The target is a bacterial protein-glutamate O-methyltransferase.

Target sequence: MIKITPDEVNLISRYIHRVSGILLDQTKAYLIESRLGRLVEEMGLSSYRALYEKVRFDGSKTLERKIIDAITTNETLFFRDASPFQLLQHKILPDLIDRRSGKSSGLLPISIRIWSAGCSTGQEVYSIAIVLKELLPDLRKFRIKLLGTDISDSAIAQASYGQYSKFEIERGLPRDKLLKYFNANGNHWKVKDEIRAMATFKKQNLMESFLGLGRFDIIFCRNVAIYFPLEDRKKLFEKIANSLEGDGYLIIGASESLTGICSRFEPKRHLKSVFYQLRE

Starting minibinder sequence: QKRPLRTFTRRQMILIAAEVWRKAKGDLEEAEDWLQAVFALNNPPPEQRKEFYKLIRKLKANGGDAEELLRE

Structure prediction before any mutation:
Amino acid sequence: MIKITPDEVNLISRYIHRVSGILLDQTKAYLIESRLGRLVEEMGLSSYRALYEKVRFDGSKTLERKIIDAITTNETLFFRDASPFQLLQHKILPDLIDRRSGKSSGLLPISIRIWSAGCSTGQEVYSIAIVLKELLPDLRKFRIKLLGTDISDSAIAQASYGQYSKFEIERGLPRDKLLKYFNANGNHWKVKDEIRAMATFKKQNLMESFLGLGRFDIIFCRNVAIYFPLEDRKKLFEKIANSLEGDGYLIIGASESLTGICSRFEPKRHLKSVFYQLRE
Amino acid sequence: QKRPLRTFTRRQMILIAAEVWRKAKGDLEEAEDWLQAVFALNNPPPEQRKEFYKLIRKLKANGGDAEELLRE
């Protein structure tokens, strides 16, 4: 394994921050080695500086996309931190549906637009879809738009295909939901068409403009903002606030807080769980 | 399972189309996607589905003026 030098950490870190927004300081030298070391070796390069020089001159962006995939791929699981899905099932969706039903003639379906910002390999998106499928007995009464976005091409490809290994399934997916919503495919499991059809996946860098995504009733931005510097997190949540309907809901990671990040959001509680809404 | 067809009066169709256009916020593709959801909920006959698309295009052309269409 080729060792990264302190100067190379600075060089790689500035590059990674520019293309992804992720901040890696000197304490993350081991992470850069762990995520990019194999790529350096596979390309026959003698150093991380040589990797940077290669990507500078790669007009095709192919190497840049490989670097982004390597550095941003993080493990997740189905129903990660049960609280967000309990909030969705018992508080957020019922309240949203009640509000929208009180204003409906019954001739138009109730619209629910949900965005999983930083959806990784899609487990969060499919967990949301399963909650919707189980909560809503007649999906024809609803116009559901469920969007998953991630900066990683490889993550989006897996999310879109909807196939998971036994290991990935065993991390968080209850057996009854596995049997109900997935088909066995050799030693893997693939999400059934009825669930897959509920979701759209798209490549999106959270540091870039959200133009064209539209507005959402519910946004999940969990376990991703923690990788950004404070000033970038502030900008991120300002953009999220602009993408949220006035009566919409924001769910962030269980160990995260918007205190000092974005004053436009008010924390609200359901039992011991927290979600955010825009201040009136 | 067979679903009965639901027919609408012209007035109902115009009011539904106008609400669809308003929810789509001036985006034709979004409005047509909304119509697919209206069709899934209500199951109107094919000739009315075609008329809904025509009404959306008329609303786009006249700036969303449902009253103009109702007067026709």
């Amino acid at each position: 394994m080729i060792k990264i030098t302190p100067d190379e950490v600075n060089l790689i870190s500035r590059y990674i921050h520019r293309v992804s927004g992720i901040l890696l300081d000197q304490t993350k030298a081991y992470l850069i080695e762990s995520r990019l070391g194999r790529l350096v070796e596979e390309m026959g390069l003698s150093s991380y500086r040589a990797l940077y020089e290669k990507v500078r001159f790669d007009g095709s962006k192919t190497l840049e996309r490989k670097i982004i995939d390597a550095i941003t791929t993080n493990e997740t699981l189905f129903f990660r931190d049960a609280s967000p899905f309990q909030l969705l099932q018992h508080k957020i969706l019922p309240d949203l549906i009640d509000r929208r039903s009180g204003k409906s003639s019954g001739l138009l379906p109730i619209s629910i637009r949900i965005w999983s910002a930083g959806c990784s390999t899609g487990q969060e998106v499919y967990s949301i879809a399963i909650v919707l499928k189980e909560l809503l007995p007649d999906l024809r009464k609803f116009r559901i738009k469920l969007l998953g976005t991630d900066i990683s091409d490889s993550a989006i490809a897996q999310a879109s295909y909807g196939q998971y290994s036994k290991f990935e399934i065993e991390r968080g997916l209850p057996r009854d939901k596995l049997l109900k919503y997935f088909n066995a495919n050799g030693n893997h499991w693939k999400v059934k068409d009825e669930i897959r059809a509920m979701a759209t996946f798209k490549k999106q860098n959270l540091m870039e403009s959200f133009l064209g995504l539209g507005r959402f009733d519910i946004i999940f931005c969990r376990n991703v903002a923690i990788y950004f510097p404070l000033e970038d997190r502030k900008k991120l949540f300002e953009k999220i606030a602009n993408s949220l309907e006035g009566d919409g809901y924001l769910i962030i990671g269980a160990s995260e807080s918007l205190t000092g990040i974005c004053s436009r959001f008010e924390p609200k509680r359901h039992l011991k769980s927290v979600f955010y809404q825009l201040r009136e | 399972q067979k679903r009965p067809l639901r027919t609408f009066t012209r007035r109902q169709m115009i009011l539904i189309a106008a609400e669809v256009w308003r929810k789509a916020k001036g985006d034709l593709e979004e409005a047509e996607d909304w119509l697919q959801a209206v069709f899934a909920l209500n199951n109107p006959p094919p000739e009315q589905r075609k008329e809904f698309y025509k009404l959306i295009r008329k609303l786009k052309a006249n700036g969303g003026d449902a009253e103009e269409l109702l007067r026709e």

Every structure and binding outcome described here is a prediction from a modeled complex, not a measurement.

## Variant 1: positions 30, 37 and 41

Three binder changes come together: glutamate 30 to asparagine, alanine 37 to arginine and leucine 41 to proline. Predicted affinity falls far below that of the starting sequence, which remains the working design.

No reliable complex emerges, so the explanation is an inference from the original contacts. Asn30 cannot keep the salt bridge to target Arg143, Arg37 brings positive charge toward that same arginine, and Pro41 may distort the second helix where leucine rests against target Leu108, Pro109 and Lys141.

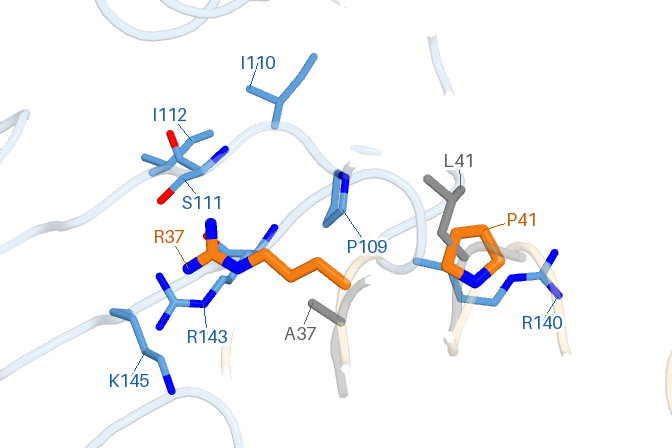
Leucine 41 to proline and alanine 37 to arginine are laid onto the earlier pose, with old side chains gray, new ones orange and target residues, including Pro109, Arg140 and Arg143, blue. Only one of the repeated predictions is pictured each time, with dashes for its possible hydrogen bonds; the description keeps to bonds found in a majority of the models.

## Variant 2: position 16

Changing isoleucine 16 to histidine gives a worse predicted interface than the working design's. In the binder's first helix, Ile16 lies against target Leu107 and Leu108, whereas histidine reaches only Leu107. A polar ring probably suits these hydrophobic loop residues less well, and isoleucine stays.

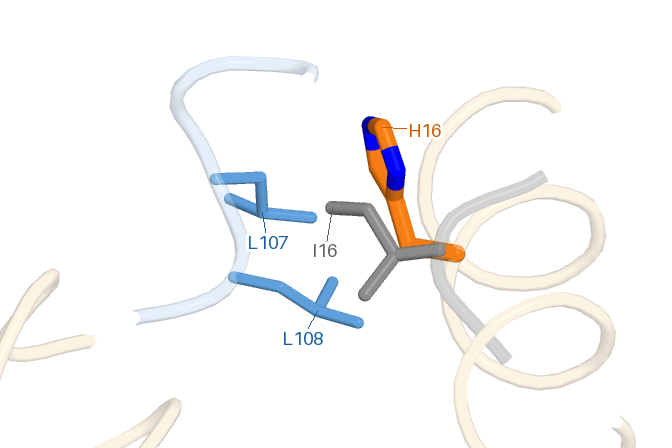
Isoleucine 16 to histidine is shown beside target Leu107 and Leu108.

## Variant 3: position 37

The alanine 37 to serine variant is predicted to bind much like the working design. Both small side chains sit against target Arg143, and the added hydroxyl finds no new partner. Alanine is retained.

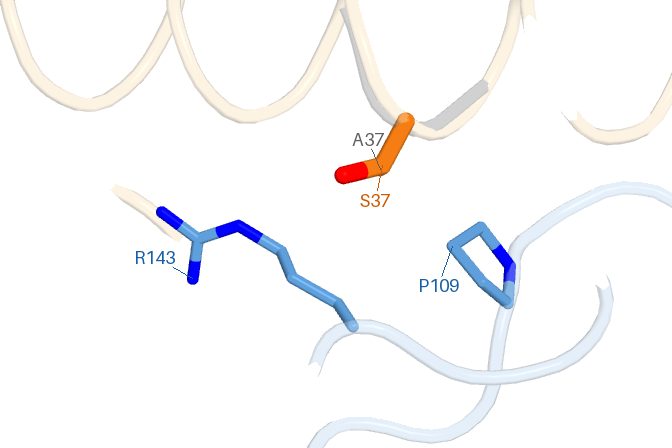
Alanine 37 to serine is shown with target Pro109 and Arg143.

## Variant 4: position 22

With arginine 22 changed to glutamate, the binder's modeled hold is essentially unchanged. Neither residue at this first-helix position makes lasting contact with the target, which probably explains why a charge reversal is tolerated. Arginine stays.

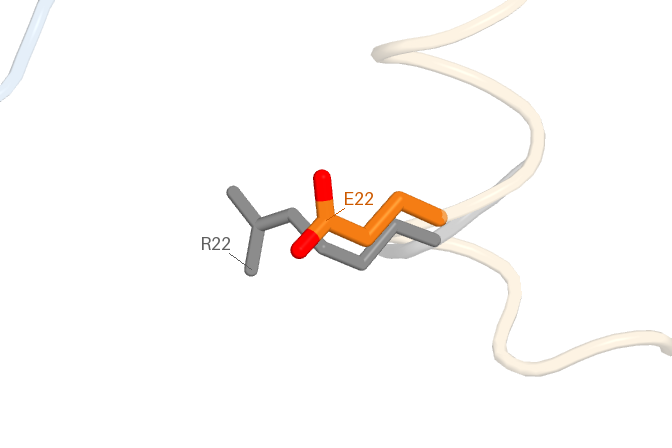
Arginine 22 to glutamate is shown with no target residue close enough to draw.

## Variant 5: position 40

After alanine 40 changes to valine, predicted affinity stands above that of the working design. Ala40, in the binder's second helix, only grazes target Arg140, while valine settles against it. Arginine has a hydrocarbon stem beneath its charged tip, so it can offer useful surface to a nonpolar neighbor. Val40 joins the working design.

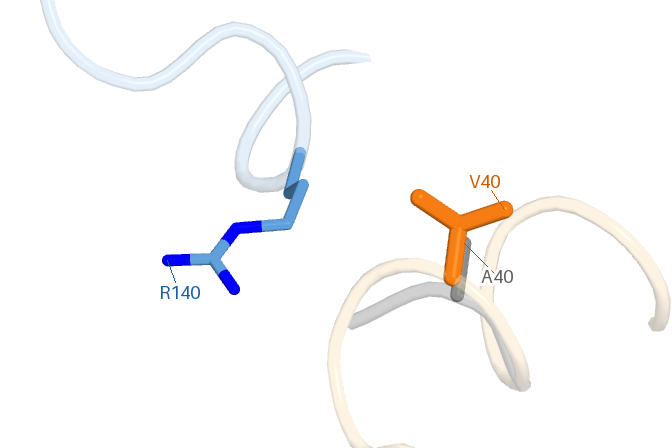
Alanine 40 to valine is shown next to target Arg140.

## Variant 6: positions 3, 34 and 37

This variant combines arginine 3 to glutamine, tryptophan 34 to histidine and alanine 37 to tryptophan. The computed interface is far worse, and none of the changes is kept.

The binder cannot be placed with confidence. Its original Trp34 spans target Leu108, Pro109, Ser111 and Arg143, a surface histidine may be too small to cover, while Trp37 may crowd target Arg143. The binder also gives up Arg3, which touches target Arg140. These effects cannot be separated here.

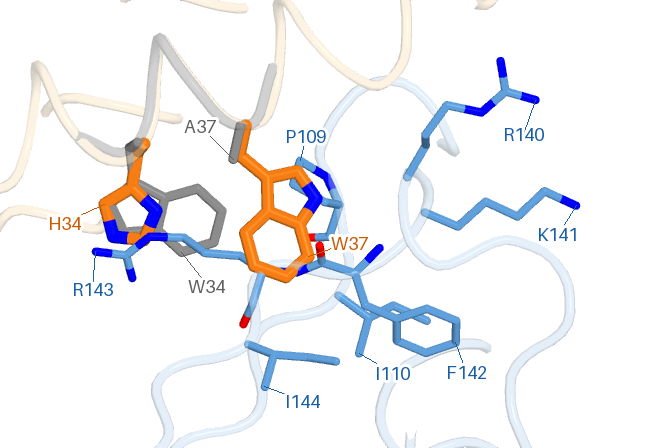
Alanine 37 to tryptophan and tryptophan 34 to histidine are laid onto the earlier pose near target Pro109, Arg140 and Arg143.

## Variant 7: position 37

The alanine 37 to leucine variant is predicted to be a far weaker binder and is set aside. It has no dependable pose, but this time a single change is responsible. Since alanine and serine both fit against target Arg143, the likely problem is too little room for leucine. Crowding could also contribute to the earlier losses with arginine and tryptophan here.

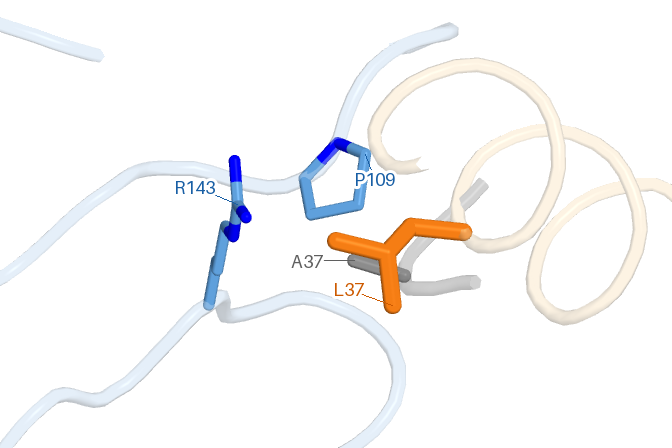
Alanine 37 to leucine is shown with target Pro109 and Arg143.

## Variant 8: positions 14, 20 and 40

With isoleucine 14 to valine, valine 20 to isoleucine and valine 40 to alanine, the binder's predicted hold is weaker, so the working design stands.

Position 14 has no stable target contact with either residue. Ile20, although larger than valine, merely brushes target Leu108, and Ala40 surrenders the packing against target Arg140. That reversal of variant 5 may be enough to explain the loss.

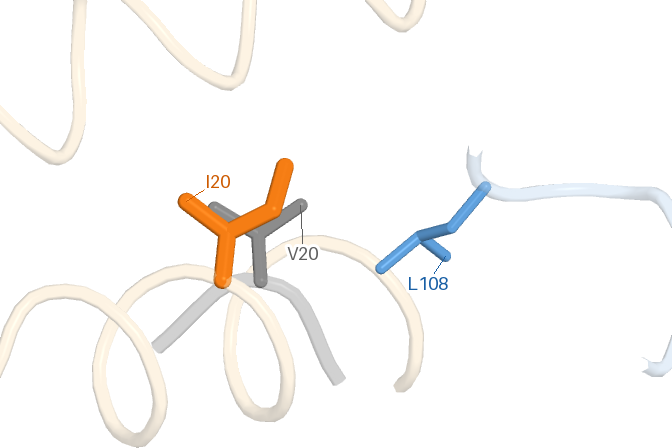
Valine 20 to isoleucine is shown beside target Leu108.

## Variant 9: position 42

Changing asparagine 42 to glutamine raises predicted affinity above that of the working design. From the binder's second helix, Asn42 hydrogen bonds to the backbone of target Leu107. Glutamine keeps that bond and adds one to the backbone of target Gly106, presumably because its extra methylene gives the amide more reach. Gln42 is carried forward.

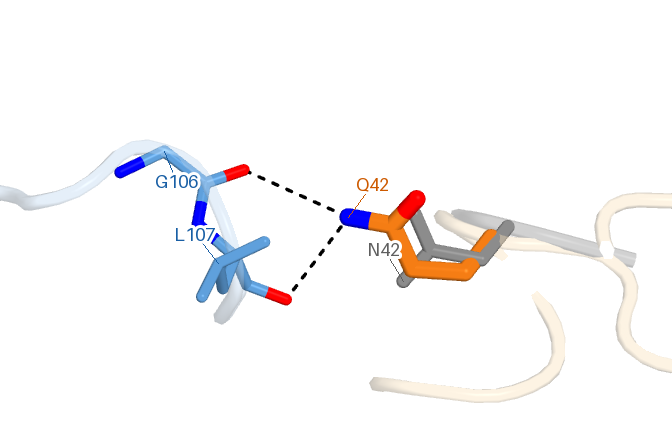
Asparagine 42 to glutamine is shown with target Gly106 and Leu107.

## Variant 10: position 41

For leucine 41 to tryptophan, the interface is expected to be about as good as the working design's. Tryptophan preserves the contacts with target Leu108, Pro109 and Lys141, reaches target Arg140 and hydrogen bonds to the target backbone at Gly106. The contacts do not explain why these additions bring no gain. Leucine is retained.

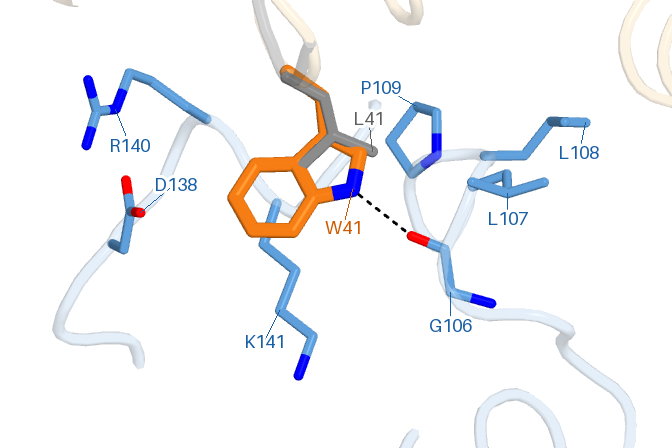
Leucine 41 to tryptophan is shown among target Gly106, Leu108, Pro109, Arg140 and Lys141.

## Variant 11: positions 3, 20 and 38

The variant carrying arginine 3 to methionine, valine 20 to threonine and valine 38 to isoleucine shows about the same predicted binding and is not adopted.

Met3, in a binder loop, keeps the contact with target Arg140 without bringing a like charge near it. Thr20 largely loses touch with target Leu108, while Ile38 in the second helix rests against that leucine, which Val38 only skims. Elsewhere, binder Gln1 gains a backbone hydrogen bond with target Arg140, and binder Lys25 pairs with target Glu245 but approaches the positive target Arg215. Gains and losses may cancel.

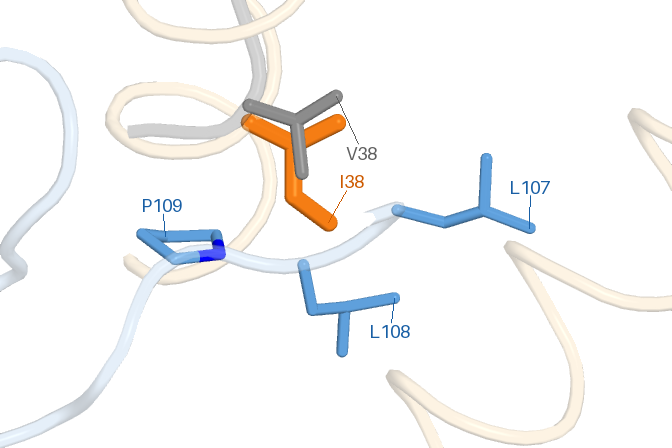
Valine 38 to isoleucine is shown with target Leu107, Leu108 and Pro109.

## Variant 12: position 30

When glutamate 30 changes to lysine, the binder's modeled hold is far weaker. Glu30 forms a salt bridge with target Arg143, whereas lysine shares the arginine's charge and finds no steady partner. A new hydrogen bond from binder Glu19 to target Ser105 does not compensate. The charge pair appears important, and glutamate stays.

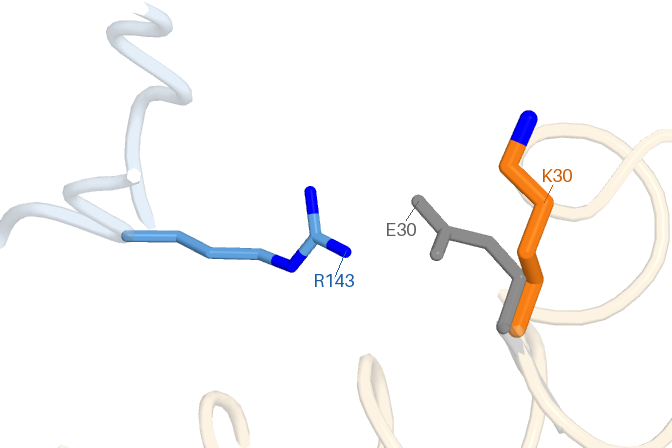
Glutamate 30 to lysine is shown with target Arg143.

## Variant 13: position 19

Predicted affinity after glutamate 19 to isoleucine stands below that of the working design, so glutamate is kept. Both side chains reach from the first helix to target Leu108, leaving the loss unexplained by contacts alone. A hydrophobic neighbor evidently does not guarantee that a hydrophobic replacement will help.

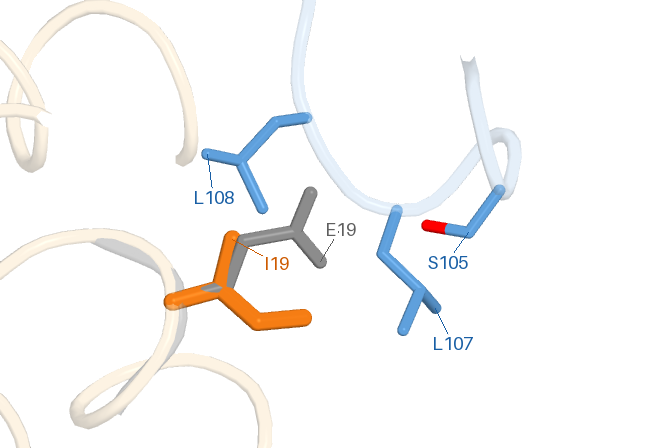
Glutamate 19 to isoleucine is shown near target Ser105, Leu107 and Leu108.

## Variant 14: position 42

Changing glutamine 42 to glutamate makes the computed interface far worse. The hydrogen bonds to the target backbone at Gly106 and Leu107 give way to glancing contact. Glutamate has nearly the same shape but lacks the amide hydrogens that can bond to backbone carbonyls, suggesting that this position needs a donor. Gln42 remains.

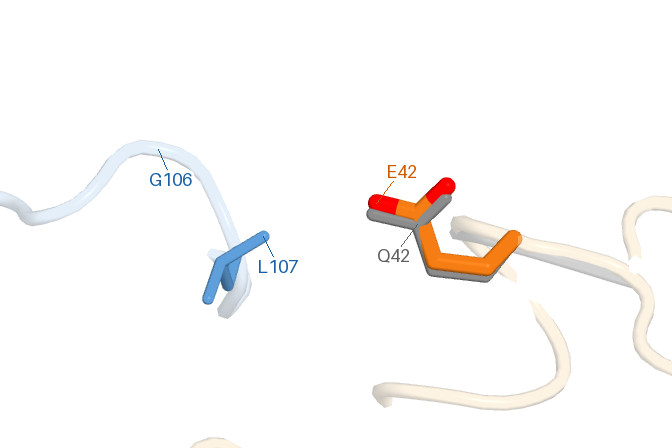
Glutamine 42 to glutamate is shown with target Gly106 and Leu107.

## Variant 15: positions 4, 5 and 41

The variant with proline 4 to lysine, leucine 5 to glutamate and leucine 41 to tyrosine is predicted to be a stronger binder. All three changes enter the working design.

Tyr41 keeps leucine's contacts, adds packing against target Leu107 and Arg140, and hydrogen bonds to the backbone of target Gly106. Binder Gln42 loses its own bond to that glycine, while binder Glu19 gains one to target Ser105. Loop positions 4 and 5 make no sustained target contact before or after. Tyrosine is a plausible contributor, but it is not tested alone, and tryptophan makes similar contacts without benefit, so the gain belongs to the set.

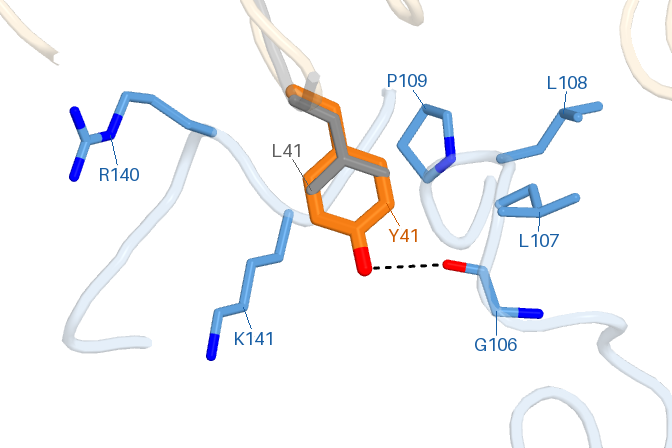
Leucine 41 to tyrosine is shown among target Gly106, Leu107, Leu108, Pro109, Arg140 and Lys141.

## Variant 16: positions 19, 37 and 40

With glutamate 19 to lysine, alanine 37 to isoleucine and valine 40 to methionine, the binder's predicted hold is far weaker, and the changes are dropped.

Its placement is too uncertain to reveal new contacts. Ile37 may crowd target Arg143, as proposed for leucine. Lys19 could also disturb the contacts with target Ser105 and Leu108, and Met40 may fit target Arg140 less neatly than valine.

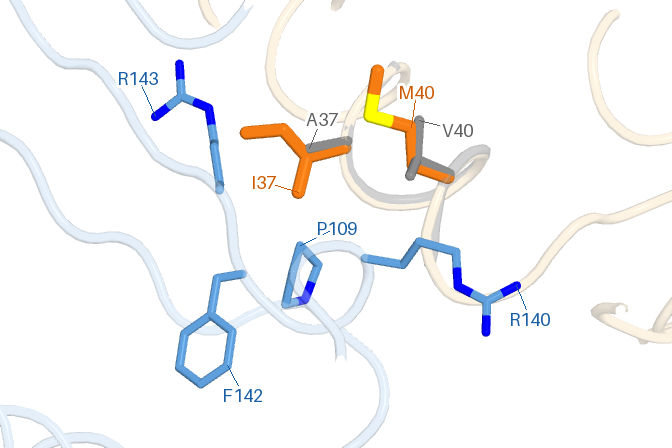
Valine 40 to methionine and alanine 37 to isoleucine are laid onto the earlier pose near target Pro109, Arg140, Phe142 and Arg143.

## The resulting design

Variant 15 is the best overall, with predicted binding far stronger than at the start. It carries the new residues Lys4, Glu5, Val40, Tyr41 and Gln42.

Final sequence: QKRKERTFTRRQMILIAAEVWRKAKGDLEEAEDWLQAVFVYQNPPPEQRKEFYKLIRKLKANGGDAEELLRE

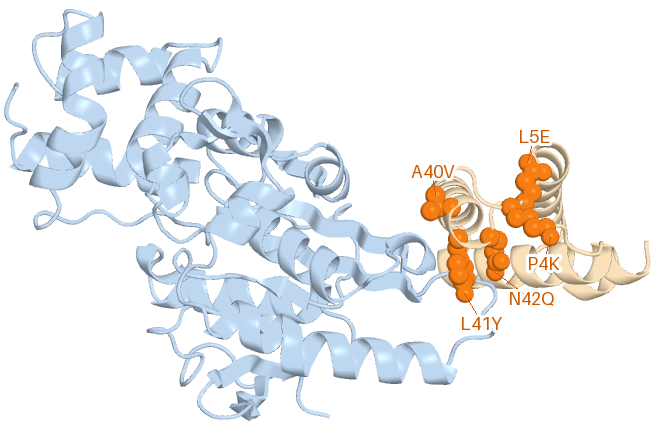
The final complex is shown with the target pale blue, the binder pale orange and the side chains that differ from the start as orange spheres.

The predictions favor a binder that serves both the target's basic strand and its loop from Ser105 to Pro109. On the binder's second helix, acidic Glu30 and Asp33 pair with target Arg143, and Asp33 also pairs with target Lys145. The broad ring of binder Trp34 bridges strand and loop, although neither it nor Asp33 is tested alone. Position 37 needs a small residue, alanine or serine.

Farther along that helix, the predictions favor valine at 40 against target Arg140 and a glutamine amide at 42 reaching the target loop's backbone. Position 41 accepts leucine or a large aromatic residue, with tyrosine in the best combination. From the binder's first helix, Ile16, Glu19, Val20 and Lys23 cover target Leu107 and Leu108.

The changes to avoid, on these predictions, are positive charge at binder position 30, bulk at 37 and an acid in place of the amide at 42. Histidine at 16 and isoleucine at 19 carry smaller but clear costs.